User: The target is a WYL domain-containing protein from Coriobacteriales: MRGLVAEEVECRRPWRFEIEFDEGKAAPHGTTADELYDRVGAFVEPYGNVRVARGTWQVCEGADEFRAQPVALARLVRERWVMQSVRAITYCEDGVEGDYLDVVRRVSPRLICD

The starting nanobody, numbered sequentially, is: EVQLVESGGGLVQPGGSLRLSCAASGRTSSIFLMGWFRQAPGQEREFVALINLFGRSTDYSDSAKGRFTISRDNAKNTVYLQMNSLKPEDTGVYFCAAELLDDESDFYWGQGTQVTVSS

Advisor: Every structure and outcome here is computed, with no experimental confirmation.

User: Binder G55, in CDR2, grazes target E93. Does G55->N leave binding unchanged?

Advisor: No, predicted binding drops sharply, and no reliable pose emerges. The loop may need glycine's small size or backbone freedom.

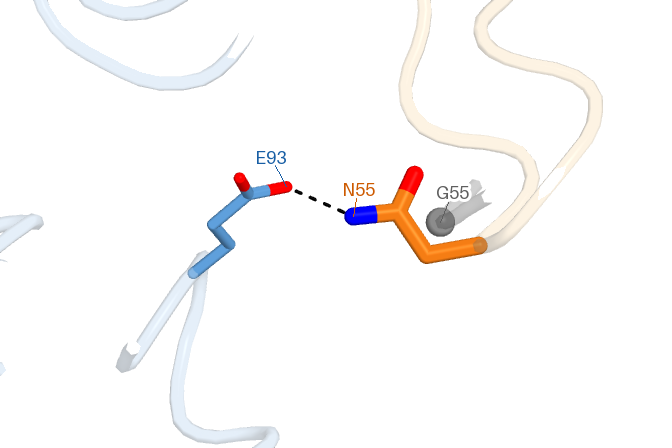
G55->N beside target E93, with the old residue gray, the new orange and target residues blue. Only one of the repeated predictions is pictured each time, with dashes for its possible hydrogen bonds; the text follows the consensus of the predictions, so the two can differ.

User: Binder S57 rests against target W15 and F66 and hydrogen-bonds to E93. Does S57->D enhance binding?

Advisor: No, predicted binding is greatly diminished, with no convincing placement. Aspartate probably repels the target's acidic E93.

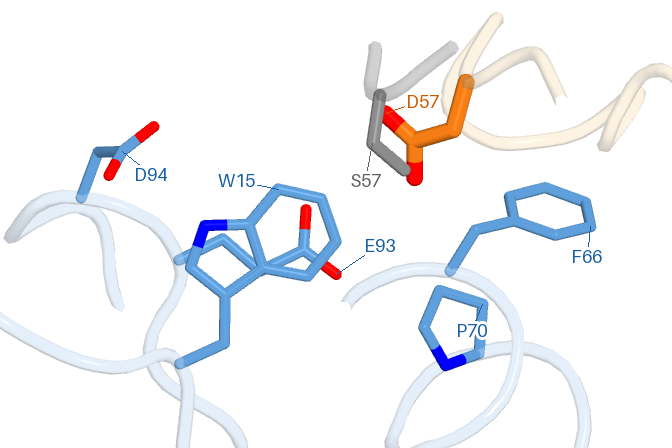
S57->D near target W15, F66 and E93.

User: Binder N52 touches target F66 and hydrogen-bonds to E93, binder D102 bonds with target S108 and R110, and binder S29 and T58 make only glancing contacts. What happens with S29->G/N52->Y/T58->L/D102->N?

Advisor: Predicted affinity falls steeply, and the pose is uncertain. Disrupting both polar anchors could explain it, though no swap is isolated.

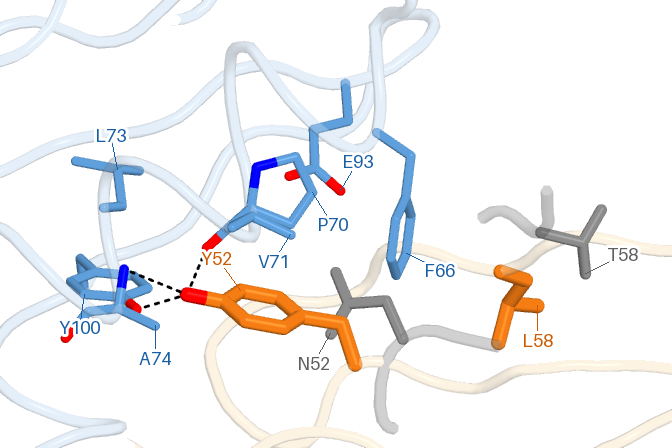
N52->Y/T58->L near target F66, P70 and E93.

User: Binder L100 and L101 hold target R78 through backbone hydrogen bonds, and L101 nestles against target A74, V104 and L111. Would I regret ordering S57->P/T58->S/L100->M/L101->F?

Advisor: Probably; modelled binding is much worse, without a dependable pose. Proline may distort CDR2, or phenylalanine may overfill leucine's site.

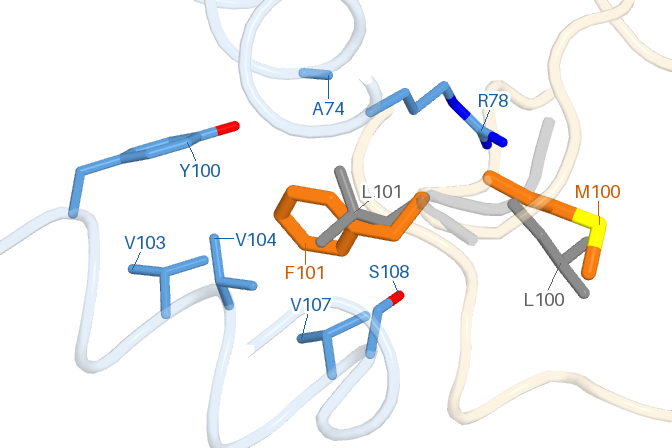
L100->M/L101->F near target A74, R78 and V104.

User: Estimate whether N52->R, at the binder position contacting target F66 and E93, improves, impairs or maintains binding.

Advisor: It is predicted to impair binding severely, leaving the placement unresolved. Arginine complements the charge of target E93 but may be too long here.

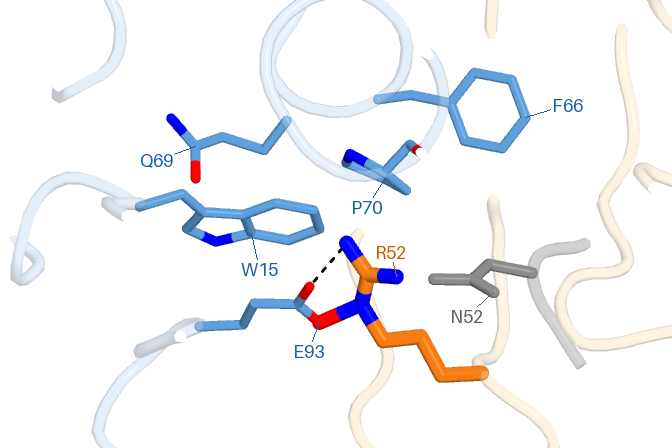
N52->R near target F66, P70 and E93.

User: Binder F54 lies against target V103 and V107. Does F54->L leave binding unchanged?

Advisor: No, predicted binding goes up, and this variant becomes the parent. Leucine keeps both valines and adds target Y100, perhaps fitting this hydrophobic patch better. Binder D103 gains a backbone hydrogen bond to target R78, while binder S30 loses its bond to target V107.

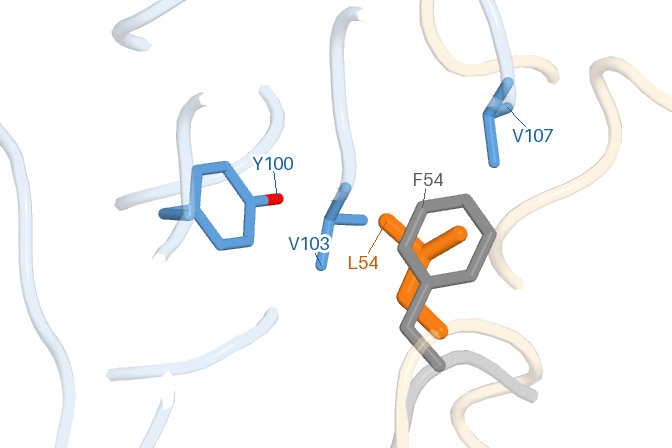
F54->L among target Y100, V103 and V107.

User: Binder R27, S30, L33 and L100 meet target R110, V107, F66 and R78, respectively. Is binding enhanced by R27->K/S30->T/L33->M/L100->N?

Advisor: No, it is greatly diminished in the prediction. Binder K27 has no stable contact, T30 meets target V107, and binder M33 and N100 preserve the old interactions. These contacts don't explain the loss.

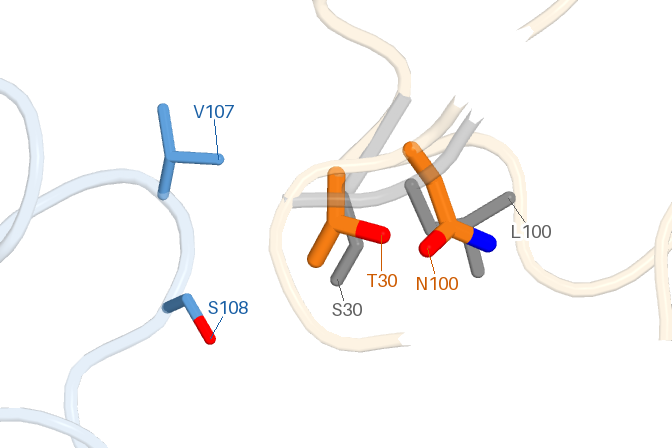
S30->T/L100->N with target V107 and S108.

User: Binder S29 skims target V107, F32 touches target A74, D59 lies by target D64 and F66, and binder E99 forms salt bridges with target R75 and R78. What happens with S29->A/F32->E/D59->N/E99->S?

Advisor: Computed affinity plunges, and no clear pose remains. Losing the salt bridges or placing charge against a hydrophobic surface could be responsible.

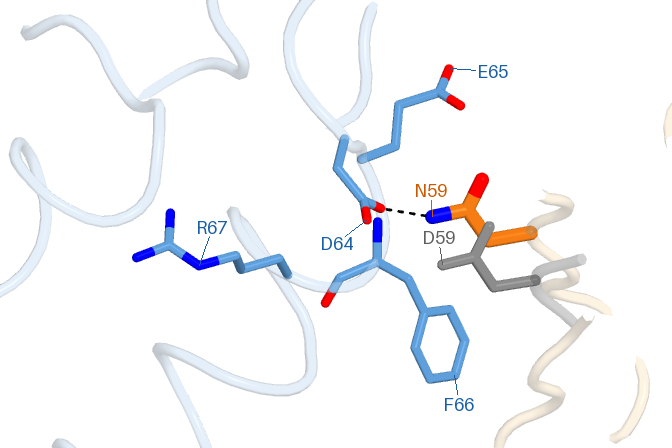
D59->N near target D64 and F66.

User: Binder S30 grazes target V107, L101 fills a hydrophobic site, D102 pairs with target R110, and D103 bonds to target R78. Is S30->L/L101->S/D102->E/D103->S something I'd regret?

Advisor: Probably; expected binding is far weaker, with no trustworthy pose. Stripping CDR3 of its leucine anchor is one plausible cause.

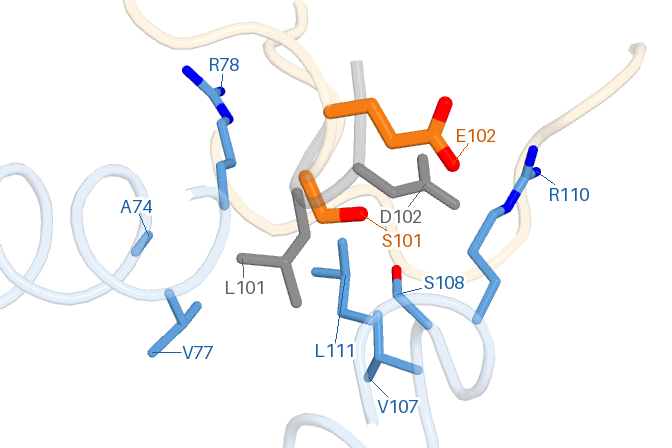
L101->S/D102->E overlaid on the parent's pose, near target R78, R110 and L111.

User: Binder S29 brushes target V107, while binder F32, L33 and L54 contact the target's helices. Estimate the effect of S29->T/F32->H/L33->F/L54->A.

Advisor: It likely impairs binding, according to the prediction. Binder T29 stays peripheral, H32 hydrogen-bonds to target Y100, and F33 spreads across target F66, P70, V71 and A74. Binder A54 retains only target V103, a loss that may outweigh those gains.

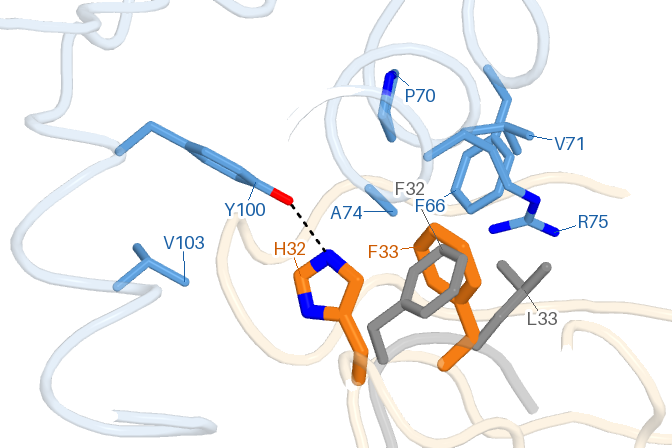
F32->H/L33->F near target F66, A74 and Y100.

User: In this parent, binder S57 bonds to target E93 through both side chain and backbone. Does S57->D leave binding unchanged here?

Advisor: No, modelled binding goes down. Aspartate still touches target W15 and F66 but puts negative charge beside E93, which also loses its bond with binder N52. Repulsion would fit the results in both parents.

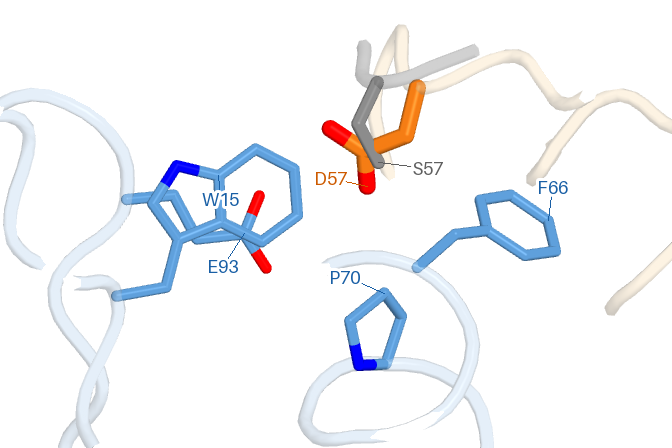
S57->D beside target W15, F66 and E93.

User: Does S30->N/F32->M/L54->I/S57->F enhance binding? These binder positions face target V107, A74, Y100 and E93, respectively.

Advisor: No, predicted binding is heavily diminished, and the contacts cannot be placed reliably. Phenylalanine may crowd target E93 while removing a hydrogen bond, though the other swaps could contribute.

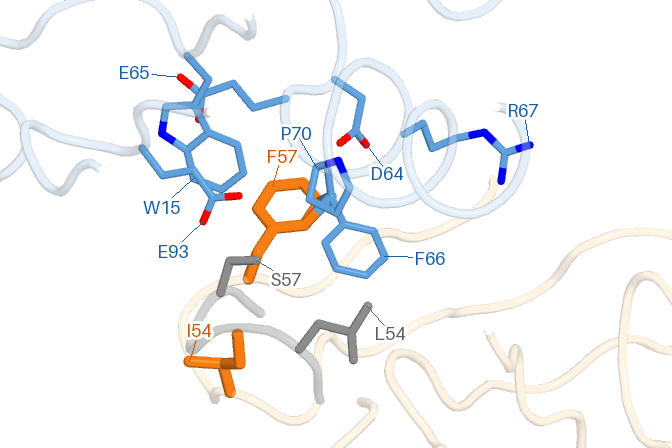
L54->I/S57->F with target W15, F66 and E93.

User: Binder N52 contacts target F66 and P70 and bonds to E93. What happens to affinity with N52->T?

Advisor: Predicted affinity falls sharply. Threonine keeps the packing but loses that bond, and contacts with target R78 and S108 slip too. This suggests that satisfying target E93 helps seat the whole binder.

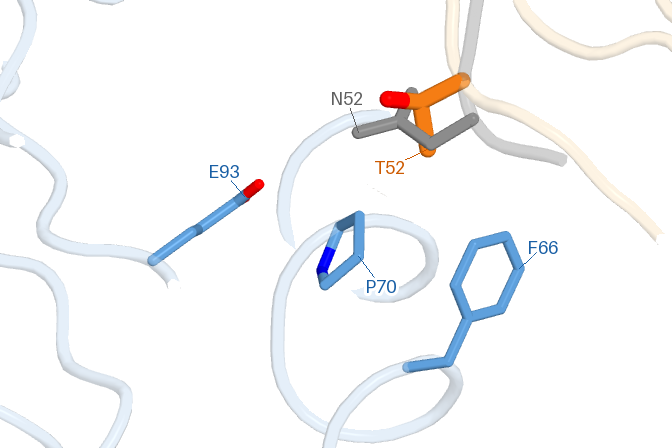
N52->T beside target F66, P70 and E93.

User: Binder S30 and L54 both reach target V107, while binder D59 and L100 contact target F66 and R78, respectively. Would I regret ordering S30->L/L54->V/D59->M/L100->E?

Advisor: Probably; computed binding is far worse, and no credible pose is found. Valine may be too short to span the hydrophobic patch, but any of these swaps could share the blame.

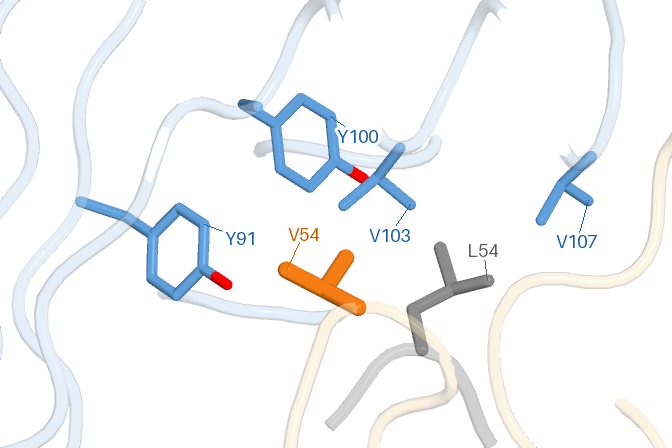
L54->V near target Y100, V103 and V107.

User: Estimate the effect of F32->I/N52->T/L54->Y/S105->P. The first three binder residues touch target A74, E93 and Y100, respectively, while binder S105 has no consistent partner.

Advisor: It is predicted to improve binding, making this variant the parent. Binder Y54 contacts target Y91, Y100 and V103 and hydrogen-bonds to E93, possibly replacing the bond that binder T52 lacks. Binder I32 meets target V107, and P105 lies against target R75 and R78. No single swap can be credited, but N52->T, which hurts alone, is tolerated in this company.

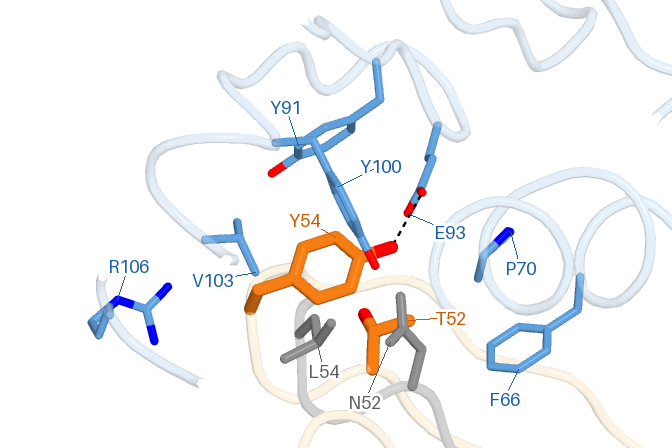
N52->T/L54->Y near target F66, Y91, E93 and Y100.

User: Binder D59 rests on target F66, close to the target's likewise acidic D64. Does D59->T leave binding unchanged?

Advisor: No, predicted binding goes up, and this variant becomes the parent. Threonine keeps the contact with target F66 and presumably relieves the repulsion. The gain comes even though binder E99 loses its salt bridge with target R75 and binder K76 approaches the similarly charged target R106.

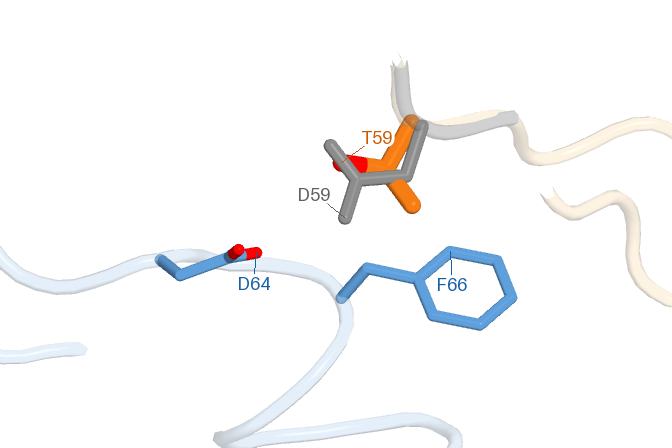
D59->T beside target D64 and F66.

User: Binder S30, in CDR1, only just reaches target V107. Is binding enhanced by S30->Y?

Advisor: No, modelled binding is greatly diminished. Tyrosine presses against target V107 and S108, and binder E99 regains target R75, but binder S57 and L101 lose their packing against target E93 and V77, respectively. The bulky ring may nudge the binder out of position.

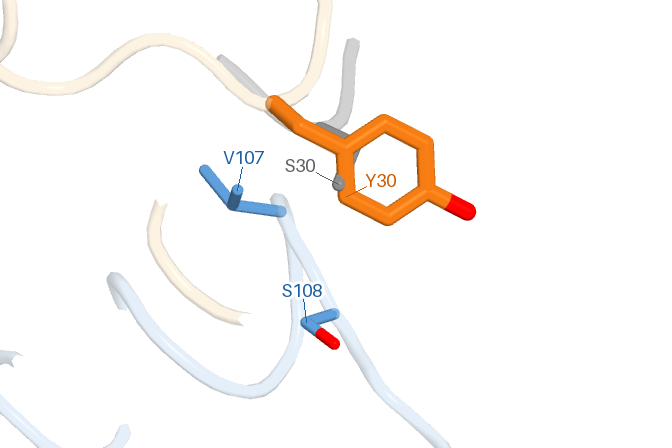
S30->Y beside target V107 and S108.

User: Which design is best overall, and what does this target want from a binder?

Advisor: The best carries F32->I/N52->T/F54->Y/D59->T/S105->P and is predicted to bind far better than the start: EVQLVESGGGLVQPGGSLRLSCAASGRTSSIILMGWFRQAPGQEREFVALITLYGRSTTYSDSAKGRFTISRDNAKNTVYLQMNSLKPEDTGVYFCAAELLDDEPDFYWGQGTQVTVSS

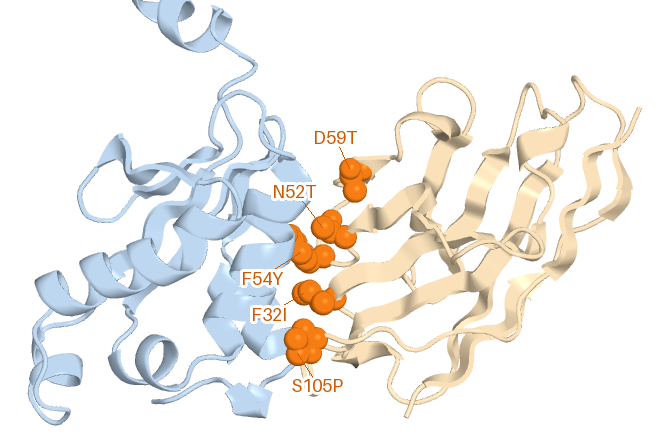
The final complex, with the target pale blue, the binder pale orange and the changed side chains as orange spheres.

The predictions favor hydrophobic contact with the target's helices, secured by polar bonds. In CDR3, binder L101 supplies an aliphatic anchor among target A74, V77, V104 and L111. Around it, the binder's acidic E99 pairs with target R78, binder L100 and D103 make backbone bonds to that same arginine, and binder D102 bonds to target S108. Binder P105 adds packing against target R75 and R78.

Target F66 is covered by binder L33, L50, T52 and T59, with neutral threonine preferred to aspartate at 59, while binder I32 meets target V107. Target E93 appears to want neutral hydrogen-bond donors: serine at binder 57, plus either asparagine at 52 or tyrosine at 54.

The predictions argue for keeping glycine at binder 55 and avoiding acids at 57 and 59, bulky side chains at 30 and 52, and any swap that takes a hydrogen bond from target E93 without supplying another.